Interviewer: The target is an anti-sigma-factor antagonist from Magnetococcales, possibly one domain of it: MIDFSVNDSGDTGTLVLSGGVTIQHAVQLKETLLEGISVAKRLVVNLSDLEKADLTAVQLLCAAHRSLNDKGKSLDIEGNIADAWHSAVKDSGYTGCINTNDRSGLWTGEGN

The starting binder is a nanobody, numbered sequentially along its chain: EVQLVESGGGLVQAGGSLRLSCVASGIISDDSALAWYRQPPGNERDWVATIGATLAYYADSVKGRFTVSRDNAKNTLYLQMNSLEPEDTATYYCWDFDRDIWGQGTLVTVSS

Modelled complex:
Amino acid sequence: MIDFSVNDSGDTGTLVLSGGVTIQHAVQLKETLLEGISVAKRLVVNLSDLEKADLTAVQLLCAAHRSLNDKGKSLDIEGNIADAWHSAVKDSGYTGCINTNDRSGLWTGEGN
Amino acid sequence: EVQLVESGGGLVQAGGSLRLSCVASGIISDDSALAWYRQPPGNERDWVATIGATLAYYADSVKGRFTVSRDNAKNTLYLQMNSLEPEDTATYYCWDFDRDIWGQGTLVTVSS
Repeated sequence: MIDFSVNDSGDTGTLVLSGGVTIQHAVQLKETLLEGISVAKRLVVNLSDLEKADLTAVQLLCAAHRSLNDKGKSLDIEGNIADAWHSAVKDSGYTGCINTNDRSGLWTGEGN
Repeated sequence: EVQLVESGGGLVQAGGSLRLSCVASGIISDDSALAWYRQPPGNERDWVATIGATLAYYADSVKGRFTVSRDNAKNTLYLQMNSLEPEDTATYYCWDFDRDIWGQGTLVTVSS
């Protein structure tokens, strides 16, 4: 499930990724991320209920992270990062956002 | 340089309707988010609505009563305000999210 909402101050968008988020969801995830980048100063991502992810999810979230940083905006994580995310980063070997500002270990595959 | 000019404010009775316009003097990107804020007398600016490329987002206090829209061919942002209440009295500003540019504001007064 891919769910997006804007807070009542209008500045923060929250994106919740739950269940399976894989290549089958690529169009929906991309469109939702582009909308979030457009309408919010700060994008907050919740990965705590994610059960399955793949390289596609990692690549798209990294692209969104970079796009926000280029515009002086931020991507942040709320809550815990599910093991499925760390496994997707580790299993894919994706390094596109390693060495970015990341307090959560989002891009290293090291969480648990 | 882009400038934003609001118009359409005025005095209206409670229950009435009013349509605000915001015209940009330069080119606005089709994917740039545009927003309405309002500042009630003696208070801080509050978010009213944001429109991205295709979707609109509203503060809870105006949902179902206000509609934001855009006409990119005319570089114009609109706010249709229905079922107006005295609490809607404020100076209304349009805002270009990407450029962080505000208009000068247009005053809306809703009388009982």

Where do they meet?

Designer: On the target, the site covers a helix bearing Glu35, Ser38 and Val39, a strand with Phe4 and Val6, the loop that follows it, and lysines 41, 71 and 73. All structures and binding effects here are computed predictions, not measurements. Each round mutates the parent sequence, the best binder design so far.

Interviewer: What does Thr50→Ile do in CDR2?

Designer: It is predicted to be very harmful. Thr50 rests against the target's Val39, and with isoleucine the model finds no reliable complex. A greasier side chain might seem to suit valine, but there may be no room for it.

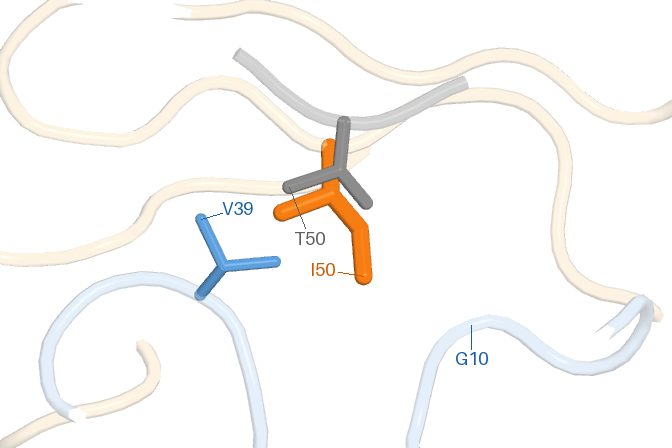
Thr50→Ile near target Gly10 and Val39, with the old side chain gray, the new one orange and target residues blue. Dashes in these pictures mark polar contacts in a single prediction; the text follows the consensus of the predictions, so the two can differ.

Interviewer: And Phe97→Ile, in CDR3?

Designer: This variant is expected to be a stronger binder and becomes the parent sequence. Phenylalanine touches target Val39, Ala40, Lys41 and Lys73, while isoleucine keeps only Val39 and Lys41. Elsewhere, binder Asp98 gains a salt bridge to target Lys71 and binder Tyr37 hydrogen-bonds to the backbone of target Ser9, though binder Asp60 loses its backbone bond to Asp8. The smaller side chain may let its neighbors settle better.

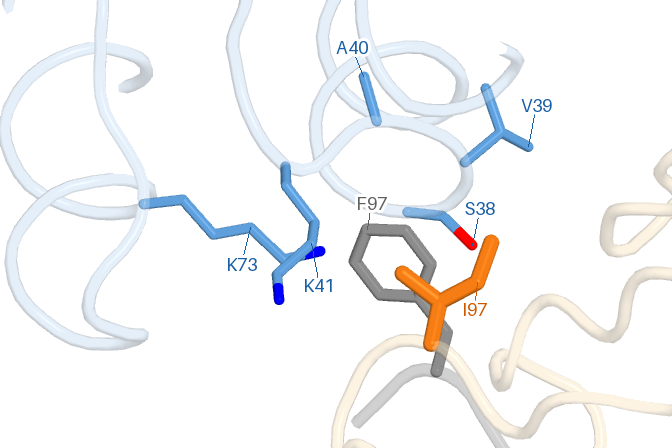
Phe97→Ile with target Ser38, Val39, Ala40, Lys41 and Lys73.

Interviewer: What about Asp31→Gly + Asp98→Tyr, in CDR1 and CDR3?

Designer: The result is much less likely to bind, by the model. Position 31 keeps its backbone hydrogen bond to target Ser38, but Tyr98 merely leans on target Lys71, where aspartate pairs with both Lys71 and Lys73. Losing that charge is the likelier cause, although the mutations aren't separated.

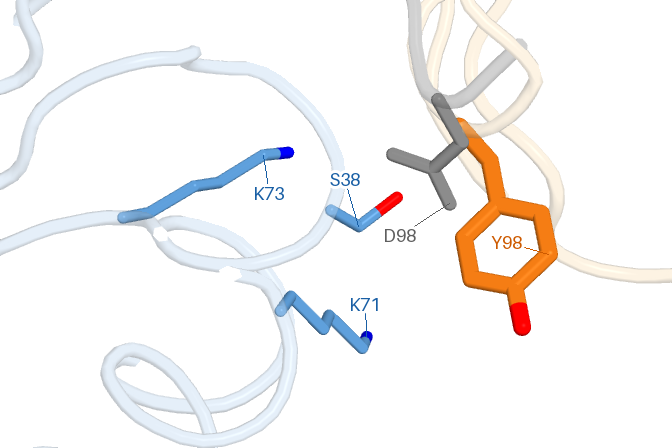
Asp98→Tyr with target Ser38, Lys71 and Lys73.

Interviewer: How does Ser32→Val + Tyr57→Leu fare, in CDR1 and CDR2?

Designer: A far weaker binder is expected, with no dependable docking. Ser32 only grazes target Ser38, whereas Tyr57 lies across target Phe4, Val6, Glu35 and Val39 and hydrogen-bonds to Glu35. Suspicion falls on the tyrosine's loss.

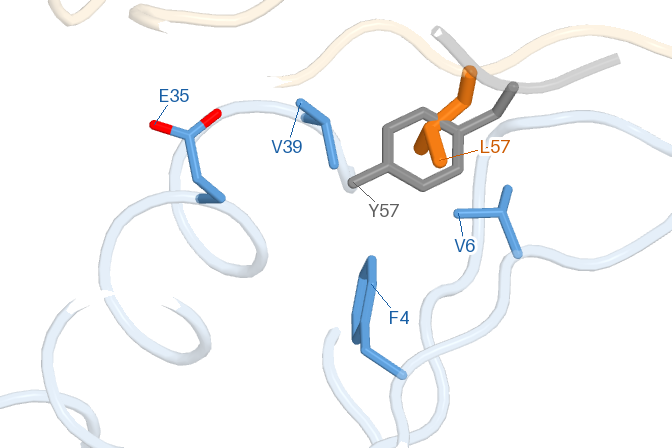
Tyr57→Leu with target Phe4, Val6, Glu35 and Val39.

Interviewer: And Tyr57→Leu alone?

Designer: It too is predicted to be severely harmful, so this mutation suffices to unsettle the complex. Leucine is hydrophobic, but it lacks the broad ring that bridges the target's strand and helix, and the hydroxyl that can bond to Glu35.

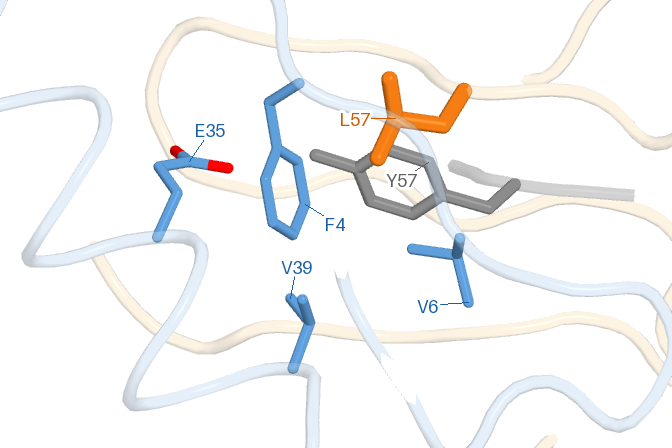
Tyr57→Leu by itself, beside target Phe4, Val6, Glu35 and Val39.

Interviewer: What happens with Asp100→Met in CDR3?

Designer: By the model, binding becomes far less likely. Asp100 forms a salt bridge with target Lys41, which neutral methionine cannot replace, and no convincing arrangement emerges. This lysine-rich edge seems to want acidic partners.

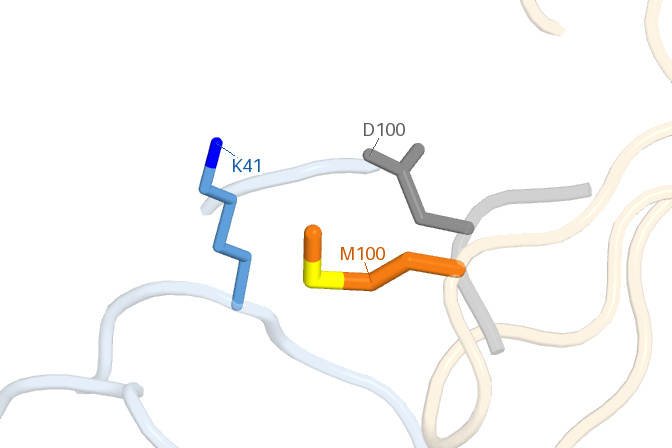
Asp100→Met with target Lys41.

Interviewer: What of Ala33→Asn in CDR1?

Designer: It is predicted to do serious harm. Alanine's methyl sits against target Val39, and the asparagine variant cannot be placed with confidence. A larger, polar group probably fits poorly so close to the helix.

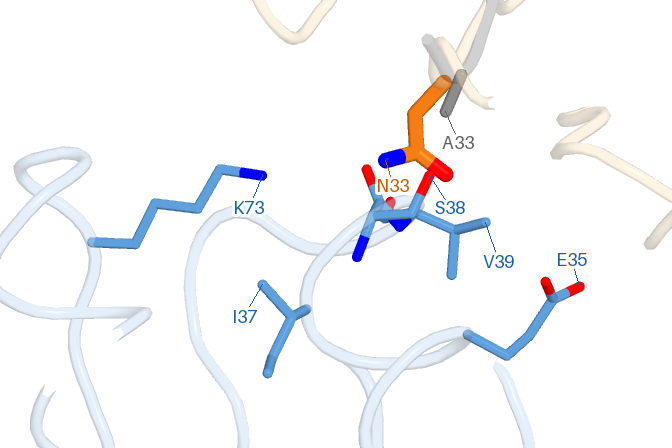
Ala33→Asn, overlaid on the parent's pose, with target Glu35, Ser38 and Val39.

Interviewer: Then Gly52→Ala + Thr54→Val in CDR2, together with Asp98→Glu?

Designer: That combination is expected to be a weaker binder. Position 52 still only brushes the target's helix, and 54 has no steady contact either way. Glu98 keeps the salt bridge to target Lys71 but not Lys73. Binder Asp31 loses its backbone bond to target Ser38, while Ala33 gains contact with that serine and Asp60 regains its bond to target Asp8. Aspartate's shorter reach may suit the lysine pair, but blame can't be assigned.

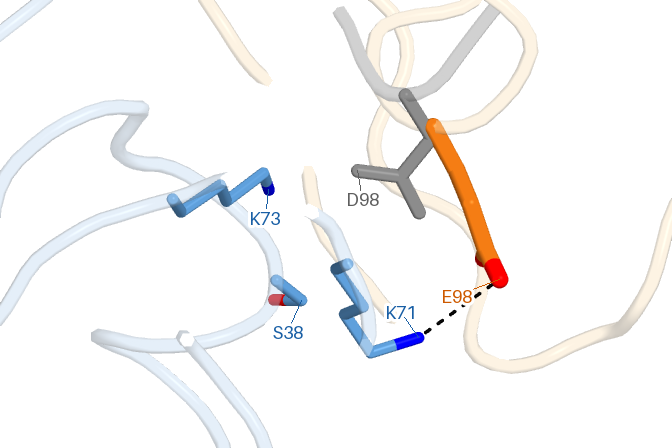
Asp98→Glu with target Ser38, Lys71 and Lys73.

Interviewer: How about Ala33→Ile?

Designer: This design is much less likely to bind, by the model, and yields no trustworthy complex. Isoleucine should suit target Val39 chemically, so its sharing asparagine's fate suggests that size is the problem.

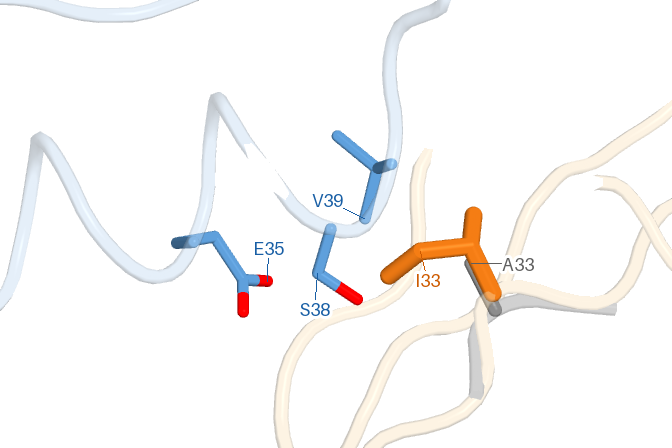
Ala33→Ile, overlaid on the parent's pose, with target Glu35, Ser38 and Val39.

Interviewer: And Thr54→Phe + Tyr57→Lys?

Designer: The pair is predicted to be highly harmful, leaving the binding mode uncertain. Thr54 has no lasting contact to lose. Lysine could in principle pair with target Glu35, but it gives up the ring covering Phe4, Val6 and Val39. That could explain the result, though Phe54 may contribute.

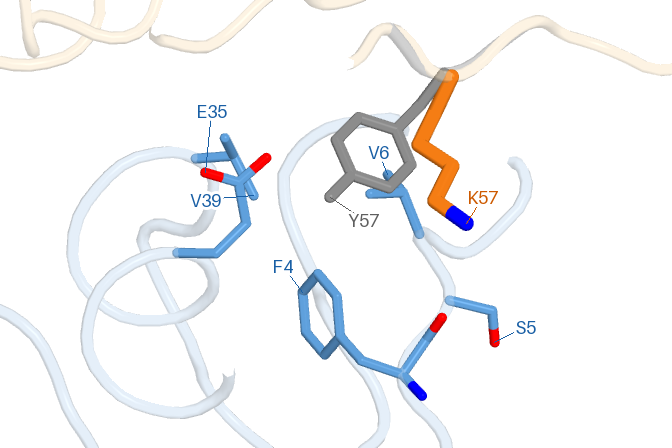
Tyr57→Lys, overlaid on the parent's pose, with target Phe4, Val6, Glu35 and Val39.

Interviewer: What comes of Ala53→Ile + Leu55→Arg in CDR2?

Designer: A much stronger binder is expected, and it becomes the parent sequence. Ala53 hardly reaches target Glu35, but Ile53 nestles against Leu34 and Ser38. Arg55 trades leucine's packing on Glu35 for a hydrogen bond to the backbone of target Phe4. The binder's backbone at 53, 54 and 55 now bonds to Glu35, as does Thr54's side chain, and Ala33's backbone bonds to Ser38. The loop appears to cradle the glutamate, with the credit undivided between the two mutations.

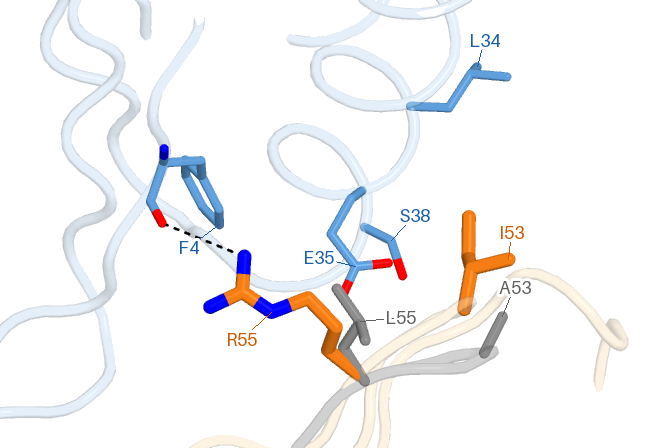
Ala53→Ile + Leu55→Arg with target Phe4, Leu34, Glu35 and Ser38.

Interviewer: What does Ile53→Ser do from there?

Designer: It makes binding less likely, by the model. Serine keeps the backbone bond to target Glu35 and adds one from its side chain, but gives up the packing on Leu34 and Ser38. Nonpolar coverage seems worth more here than another hydrogen bond.

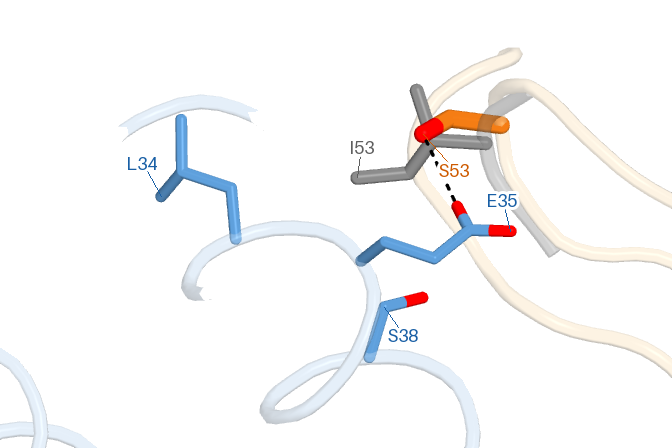
Ile53→Ser with target Leu34, Glu35 and Ser38.

Interviewer: And Tyr57→Arg?

Designer: Expect a far weaker binder, with no well-defined complex. Arginine offers target Glu35 an opposite charge, yet fares like leucine and the lysine variant. All three lack the aromatic ring, which presumably fits the patch around target Phe4, Val6 and Val39.

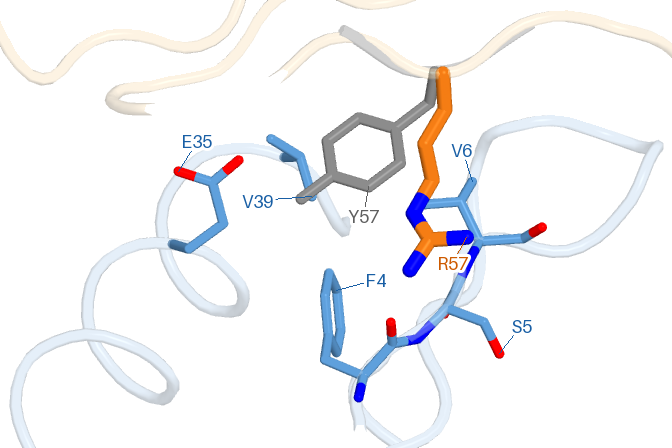
Tyr57→Arg, overlaid on the parent's pose, with target Phe4, Val6, Glu35 and Val39.

Interviewer: How does Ser32→Gly + Ala33→Phe + Ile97→Phe turn out?

Designer: Together they are predicted to be very harmful. Gly32 loses a faint touch on target Ser38. Phe33 still meets that serine but loses alanine's backbone bond to it and the contact with Val39. Phe97 spreads over target Ser38 through Lys41, plus Lys73, yet drops a backbone bond that Ile97 now makes to Lys41. Both rings may crowd the interface, consistent with earlier rounds at these positions.

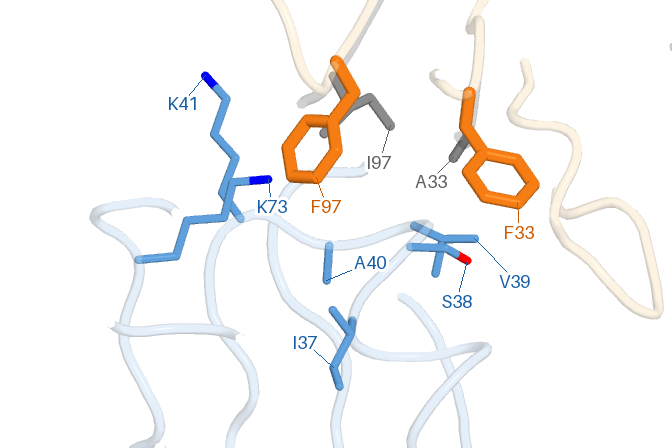
Ala33→Phe + Ile97→Phe with target Ser38, Val39, Ala40, Lys41 and Lys73.

Interviewer: What about Gly52→Leu?

Designer: The model rates it far less likely to bind and settles on no clear placement. Gly52 skims target Glu35, Ser38 and Val39, so a leucine may push the loop off the helix. The earlier alanine variant also loses ground, though alongside other mutations.

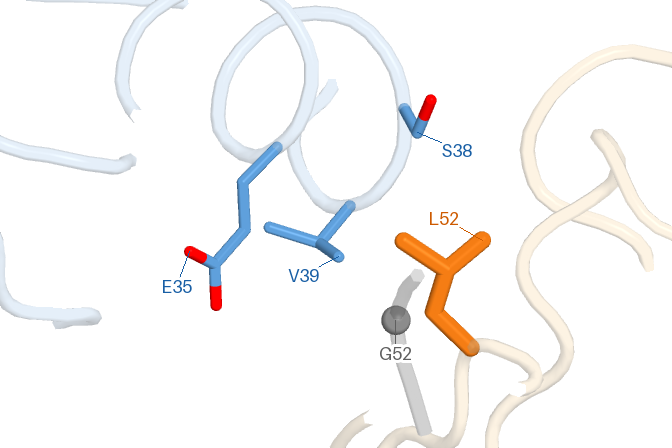
Gly52→Leu with target Glu35, Ser38 and Val39.

Interviewer: And Ser32→Glu + Ala33→Gly + Ala56→Thr, across CDR1 and CDR2?

Designer: This set is predicted to be helpful and is carried forward. Glu32, like serine, only grazes target Ser38, and position 56 has no steady contact before or after. Gly33 gives up alanine's packing on target Ser38 and Val39 but adds a backbone-to-backbone hydrogen bond with Ser38, while binder Arg55 now rests on target Glu35. Removing the methyl plausibly lets the chains approach, though no variant isolates it.

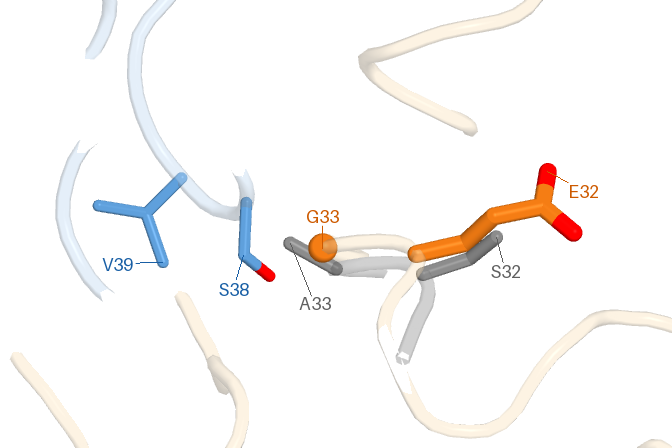
Ser32→Glu + Ala33→Gly with target Ser38 and Val39.

Interviewer: Which design is best overall?

Designer: That last one, carrying Ser32→Glu + Ala33→Gly + Ala53→Ile + Leu55→Arg + Ala56→Thr + Phe97→Ile. Its interface is confidently modelled, and it is expected to be a much stronger binder than the starting design: EVQLVESGGGLVQAGGSLRLSCVASGIISDDEGLAWYRQPPGNERDWVATIGITRTYYADSVKGRFTVSRDNAKNTLYLQMNSLEPEDTATYYCWDIDRDIWGQGTLVTVSS

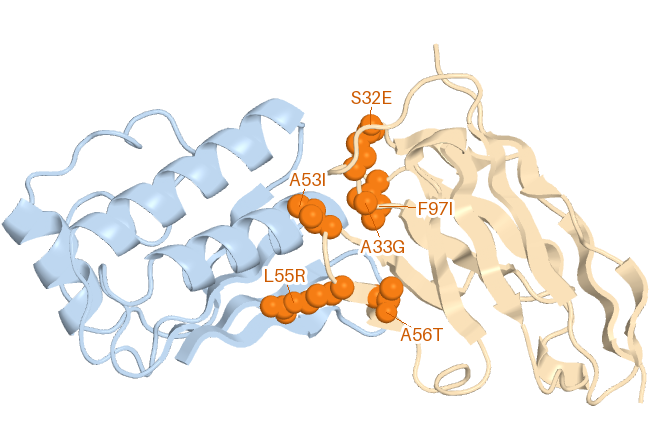
The whole final complex, target pale blue and binder pale orange, with side chains that differ from the start as orange spheres.

Interviewer: So what does this target want from a binder?

Designer: The predictions favor a close fit along its helix. That means tyrosine at binder position 57 spanning target Phe4, Val6 and Val39, a nonpolar side chain at 53 against Leu34, and a CDR2 backbone that hydrogen-bonds to Glu35. The best design also has arginine at 55 beside that glutamate, and framework Trp47 lying on the target's Val6 and the loop after it.

They favor small residues where the chains come closest: glycine or alanine at binder position 33, glycine at 52 and threonine at 50. At the target's basic edge, they favor isoleucine over phenylalanine at 97, aspartate at 98 for Lys71 and Lys73, and aspartate at 100 for Lys41.

The changes to avoid are adding bulk at 33, 50 or 52, removing the CDR3 acids, and trading the ring at 57 for an aliphatic or positively charged side chain.